Engineer: The target is a bacterial AraC effector-binding domain-containing protein.

Target sequence: MIIKIHFREKIVQPKIIESKPITLVGMSFYGDPFDTHAGWDEDNQIGLLWKRLFAFLQKDAVFSSLSQSSAWYEVHIHSEETQAKGLFEVFVGVIIELERVTDLPSQLLVKNLPASQYAIFTFKGEEINSDWEKILEAWMSESDYQSAGTYNFQYYDDRFKGLDRINESVLDVYIPIKKKSD

Starting minibinder: GEAERRLIIELQIISLRLILSRLQRRYRRNMAAGRVGSEADRRLNRKIRRRIRRLEAQIRHLQGLL

Predicted complex (target, then binder):
Amino acid sequence: MIIKIHFREKIVQPKIIESKPITLVGMSFYGDPFDTHAGWDEDNQIGLLWKRLFAFLQKDAVFSSLSQSSAWYEVHIHSEETQAKGLFEVFVGVIIELERVTDLPSQLLVKNLPASQYAIFTFKGEEINSDWEKILEAWMSESDYQSAGTYNFQYYDDRFKGLDRINESVLDVYIPIKKKSD
Amino acid sequence: GEAERRLIIELQIISLRLILSRLQRRYRRNMAAGRVGSEADRRLNRKIRRRIRRLEAQIRHLQGLL
Repeated sequence: MIIKIHFREKIVQPKIIESKPITLVGMSFYGDPFDTHAGWDEDNQIGLLWKRLFAFLQKDAVFSSLSQSSAWYEVHIHSEETQAKGLFEVFVGVIIELERVTDLPSQLLVKNLPASQYAIFTFKGEEINSDWEKILEAWMSESDYQSAGTYNFQYYDDRFKGLDRINESVLDVYIPIKKKSD
Repeated sequence: GEAERRLIIELQIISLRLILSRLQRRYRRNMAAGRVGSEADRRLNRKIRRRIRRLEAQIRHLQGLL
């Protein structure tokens, strides 16, 4: 009797949390990020979005202090048009407490993420360059969980030191989840 | 400044890698499901392959700017 051993990649285990609603303030675009007439240099639609946000945060003293003391969020929001046409929303922003802001500048949008459980995938060092979708899919398919929404987000705080210091860097990807049969 | 420029490039690279991963999965699923023969299938798959190649090229280009 010959037993063939097949080696599989280890399934990465996320941290699972319960979260209250998350209120972000920031900027977005909706479209196909690959359908641009500008080059893919630092001026693609995602780069332009971050550039606009940072320029605004630097000019506004109240929100400038928020950017220095808060994590940054990049939210990808999918819809039926994502599957059919490749269109989706990218929202970039910071968390705020709305009671602290009485005069929100018209350039900024509020994005409310509902209360949810999240699977948090923490990527350290060279794992930041890994195939995130494959890792997420491998865990989800074997878990008791399913997606609870049509969005996910990348969470950047001071643990992200940059790609030139990737071995010192950490970032998180959040996926809203719920138990299957619920 | 230069620190902000580098950060924006890095955020793009990370975001584009995630988007690339999603497209590669969609392409693999289309192949595995046999969605390859009709004119509509061929048009969709060509569009996905073009997007994958453009993303790979853009990521390499952005990495070269760091």

Analyst: All structures and binding outcomes here are computed predictions, not measurements.

Engineer: What do I14Y and L18Q do in the binder's first helix?

Analyst: Predicted affinity is far lower. Binder I14 nestles among target I128, W132, Y156, F160, L163 and L171, while L18 rests on target W132. The variant cannot be placed reliably. Tyrosine may crowd the hydrophobic pocket, or polar glutamine may suit it poorly. The starting design remains the template.

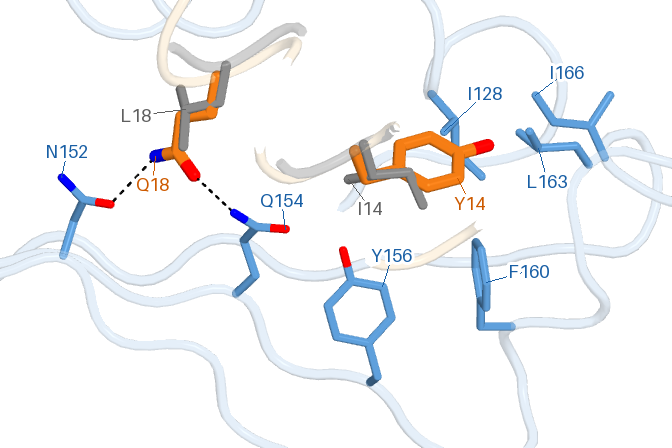
I14Y and L18Q, with old side chains gray, new ones orange, and target residues including I128, Y156 and F160 blue. Here and below, any dashes link polar atoms that lie close in one sampled model; the description keeps to bonds found in a majority of the models.

Engineer: And I8S, with R51W in the second helix?

Analyst: This pair has much lower predicted affinity. Binder I8 lies against target G47, K51 and F54, and binder R51 forms a salt bridge with target D32 and touches F34. No dependable binding mode emerges. Serine may be too short to cover its patch, and tryptophan removes a charge, so either could be responsible.

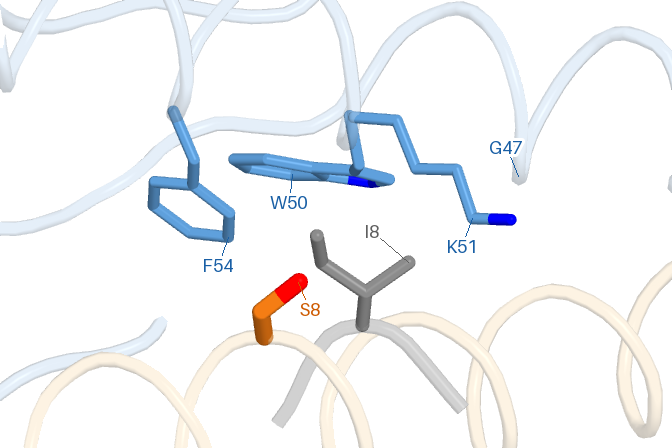
I8S beside target G47, W50, K51 and F54.

Engineer: What about R22Y alone?

Analyst: Predicted affinity is higher, and this variant becomes the template. The first-helix arginine hydrogen-bonds to target H76 and N152 and touches H78 and E133. Tyrosine instead settles against target H78, T82 and F88, suggesting that a ring among these mostly aromatic neighbours is worth more than the hydrogen bonds it gives up.

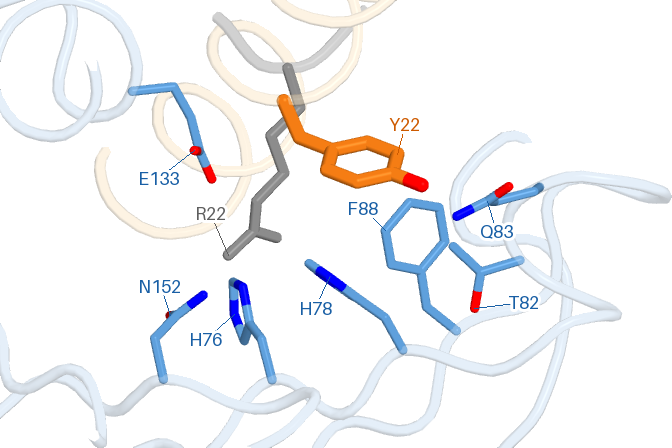
R22Y with target residues including H76, H78, T82 and F88.

Engineer: How do L7H and E10R fare?

Analyst: They leave predicted affinity far lower, with no trustworthy placement. Early in the first helix, L7 meets target F54 and W72, while E10 lies along target G162 and L163 and hydrogen-bonds to the L163 backbone. Arginine might seem to suit nearby target D164, but losing that bond or putting polar histidine against aromatic rings may outweigh any benefit.

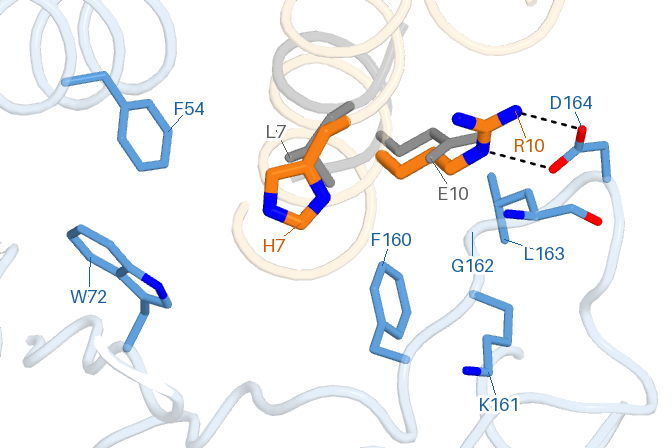
L7H and E10R near target F54, W72, L163 and D164.

Engineer: What happens with L16F and R26Q?

Analyst: The pair gives higher predicted affinity, and both swaps join the template. Binder L16 only grazes target N44 and I46, whereas the larger phenylalanine sits against them. Binder Q26 keeps arginine's contact with target Q83, including the hydrogen bond to its backbone. Better filling at position 16 is plausible, though neither swap is tested alone.

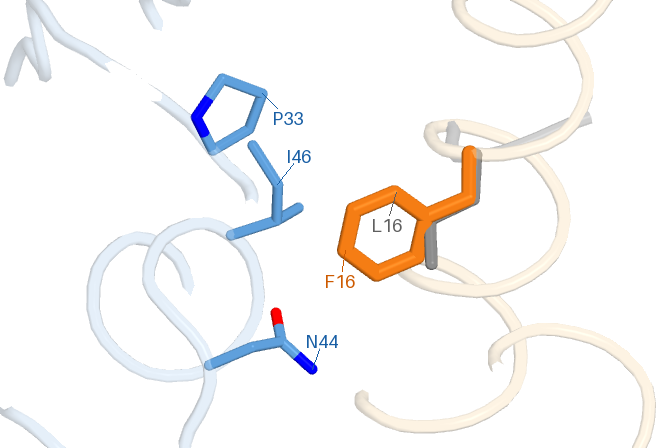
L16F beside target P33, N44 and I46.

Engineer: And R6K with S15R?

Analyst: Modelled affinity is much lower. Binder R6 forms a salt bridge with target D164, and the small S15 hydrogen-bonds to target E74 and H76. The variant's position is uncertain. Since lysine keeps the charge at 6, crowding by arginine at 15 seems the likelier cause.

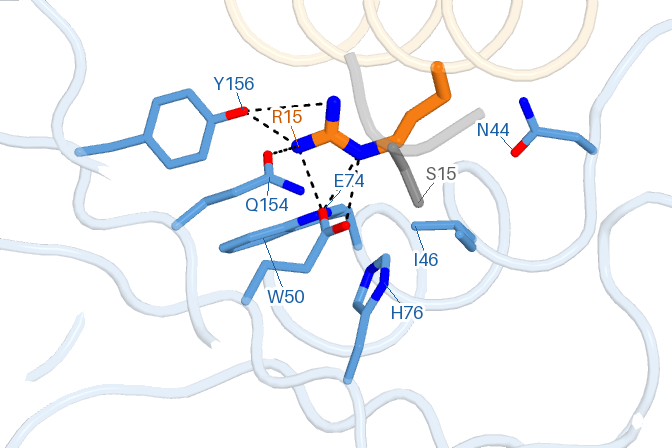
S15R among target residues including I46, E74 and H76.

Engineer: What about L23V and H61R, one in each helix?

Analyst: Predicted affinity comes out higher, so the template takes both. Binder position 23 trades a faint contact with target F34 for one with F88, and R61 lies against target W40 as histidine does. Elsewhere, binder R28 and R51 gain contacts with target K134 and G86, respectively. These small shifts don't clearly explain the improvement.

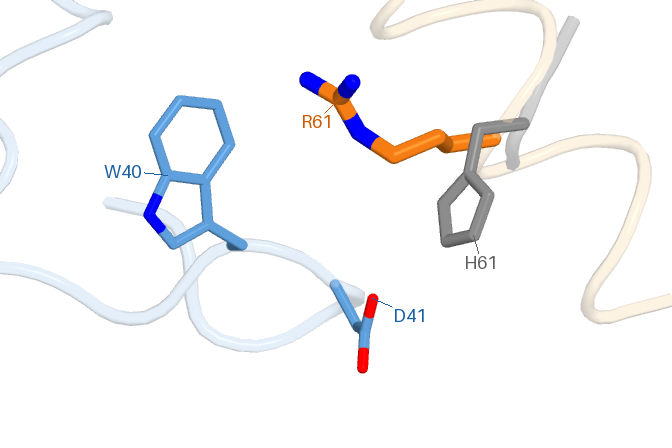
H61R beside target W40 and D41.

Engineer: How does I13S compare?

Analyst: Its predicted affinity is lower, and the template stays. Binder I13 leans on target L163, while serine makes no lasting target contact. Neighbouring binder I14 also loses L163, so hydrophobic cover of this target loop appears to matter.

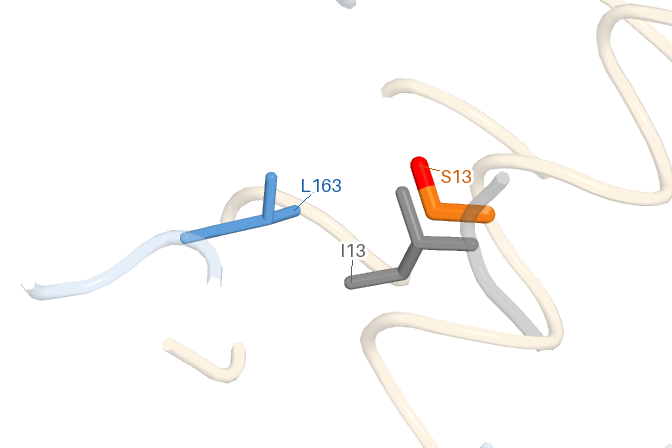
I13S next to target L163.

Engineer: And E10V together with L55M?

Analyst: Affinity is predicted to be lower. Binder V10 touches target F160 and L163 but cannot make glutamate's hydrogen bond to the L163 backbone. Binder M55 meets target F34 just as leucine does. Binder I13 and I14 also lose target L163, and I14 loses Y156. A looser hold on that loop may be the cost, though the swaps aren't separated.

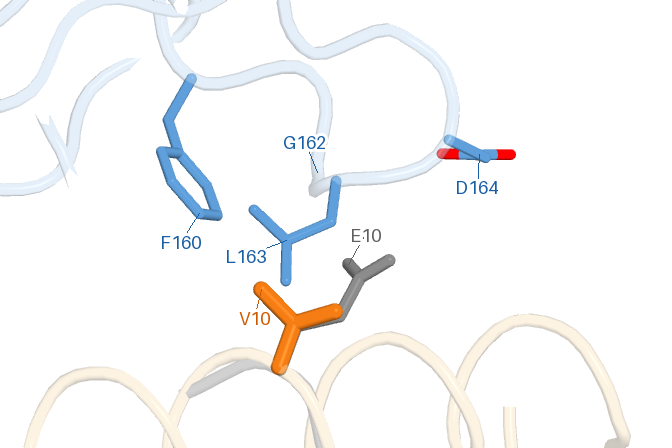
E10V with target F160, G162, L163 and D164.

Engineer: What comes of R17H and S21I?

Analyst: Far lower predicted affinity. Midway along the first helix, R17 rests against target N129, which histidine scarcely reaches. Binder S21 hydrogen-bonds to target D131 and the backbone of W132 and E133. Isoleucine touches W132 and E133 but has no hydroxyl to make those bonds. Both losses may contribute.

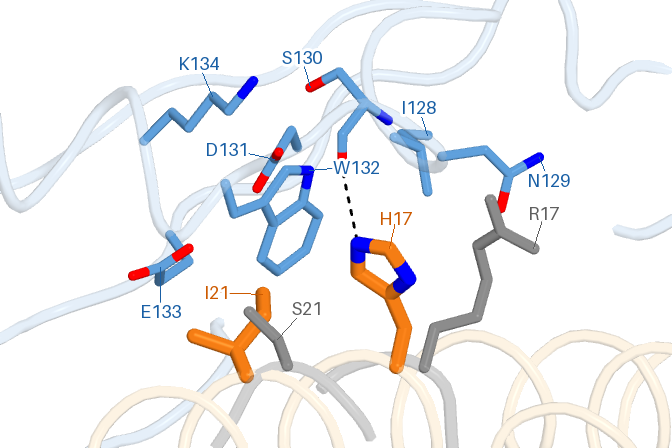
R17H and S21I near target N129, D131, W132 and E133.

Engineer: How about I19F with L55A?

Analyst: Predicted affinity is about the same, so neither is kept. Binder I19 contacts target H76 and F88, and phenylalanine adds P33, F34, I46 and V90. In the second helix, A55 still reaches target F34. The larger ring might offset the smaller alanine, or its extra contacts may simply add little.

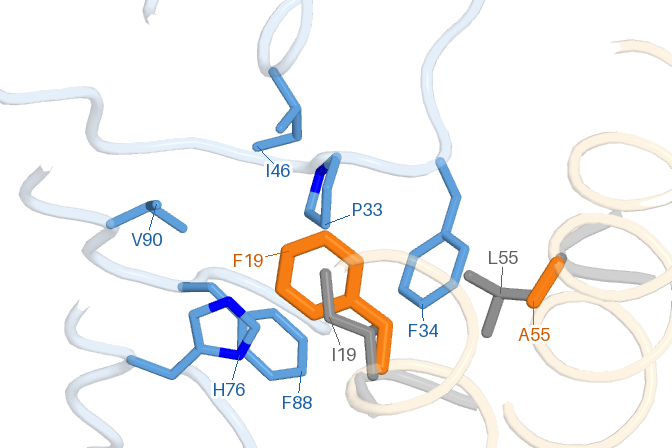
I19F and L55A with target P33, F34, I46, H76, F88 and V90.

Engineer: And L65F, near the binder's C-terminus?

Analyst: There is no real change in predicted affinity, and leucine stays. Either side chain lies against target D41 and E42. This acidic loop probably offers little to a larger hydrophobic group.

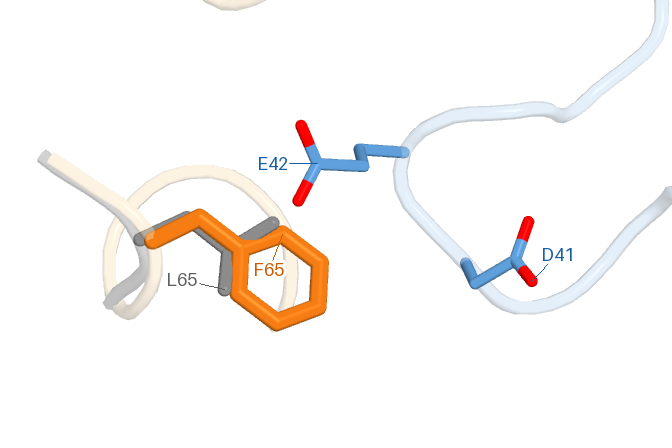
L65F beside target D41 and E42.

Engineer: What does R25K do?

Analyst: Computed affinity holds roughly level, and the template keeps arginine. Binder R25 forms salt bridges with E133 and E137 on a target helix. Lysine touches both but pairs only with E133, which suggests that a long, positive side chain is enough.

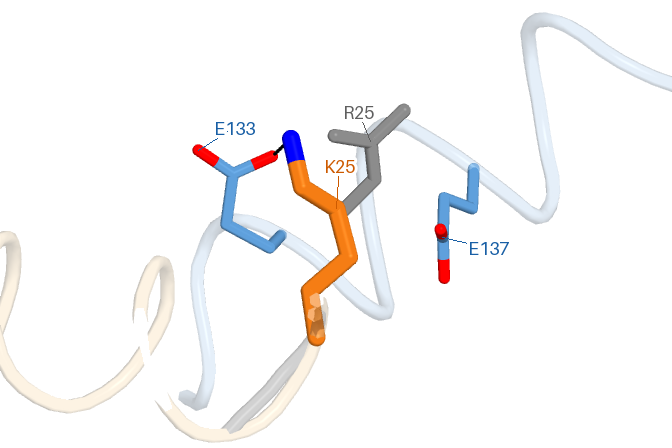
R25K with target E133 and E137.

Engineer: What about I8R and R61I?

Analyst: They leave predicted affinity essentially unchanged and aren't carried forward. Binder R8 loses target G47 but keeps W50, K51 and F54, despite sharing K51's charge. Its long carbon chain may stand in for isoleucine as serine could not. Binder I61 gives up target W40 and only brushes D41.

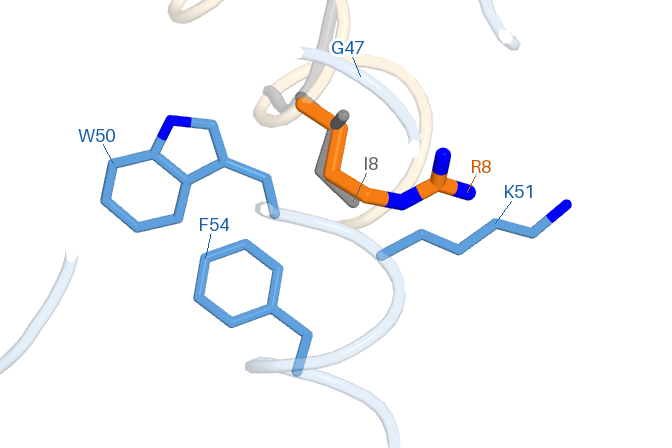
I8R beside target G47, W50, K51 and F54.

Engineer: How does L11F fare?

Analyst: Predicted affinity is similar, so leucine remains. Binder L11 sits among target W50, F54 and Y156. Phenylalanine keeps W50 and Y156 and exchanges F54 for W72 and F160. This aromatic pocket seems to accept either hydrophobic shape.

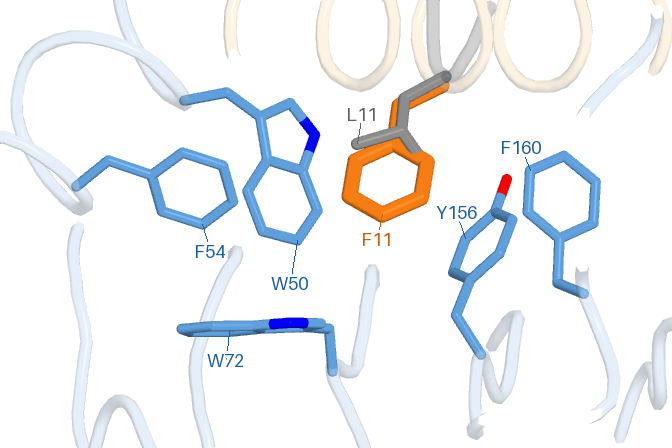
L11F among target W50, F54, W72, Y156 and F160.

Engineer: And L11N with S21D?

Analyst: Here predicted affinity is far lower, and no reliable complex emerges. Asparagine puts a polar group where binder L11 meets target W50, F54 and Y156. Aspartate replaces the hydrogen-bonding binder S21 with a negative charge near target D131 and E133. Either mismatch could account for the result.

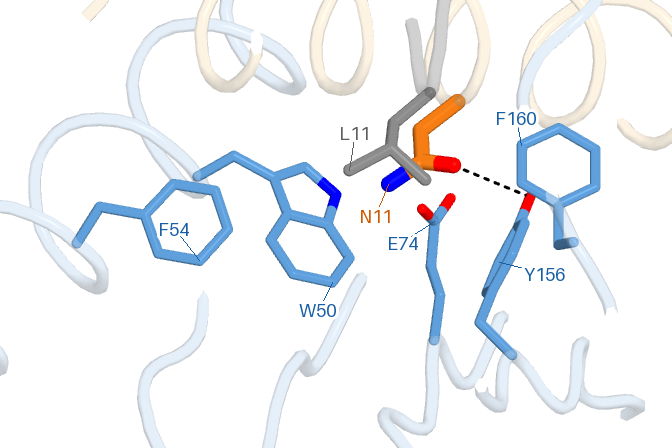
L11N with target W50, F54, E74, Y156 and F160.

Engineer: Which design ranks highest overall?

Analyst: The template carrying L16F, R22Y, L23V, R26Q and H61R. Its predicted affinity is far higher than the starting design's, and its interface is modelled with confidence.

Final sequence: GEAERRLIIELQIISFRLILSYVQRQYRRNMAAGRVGSEADRRLNRKIRRRIRRLEAQIRRLQGLL

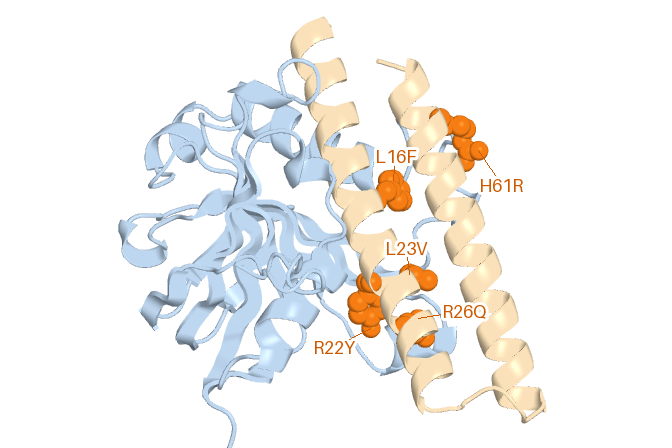
The final complex, with the target pale blue, the binder pale orange, and side chains that differ from the start as orange spheres.

Engineer: So what does this target want from a binder?

Analyst: The predictions favor a first helix with hydrophobic side chains at 7, 11, 13, 14, 18 and 19, facing the target's aromatic residues and L163, plus enough carbon chain at 8. They favor tyrosine at binder position 22, the only improvement isolated to one swap, and possibly phenylalanine at 16.

Among polar binder residues, they favor glutamate at 10, small hydrogen-bonding serines at 15 and 21, and a positive charge at 25. The second helix covers the target loop around F34 and W40 and appears more tolerant at 55, 61 and 65.

They disfavor serine at binder position 13. Judging from paired swaps only, they also argue against small or polar replacements at 7, 11 and 18, serine at 8, valine or arginine at 10, tyrosine at 14, arginine at 15, histidine at 17, and a hydrophobic or acidic residue at 21.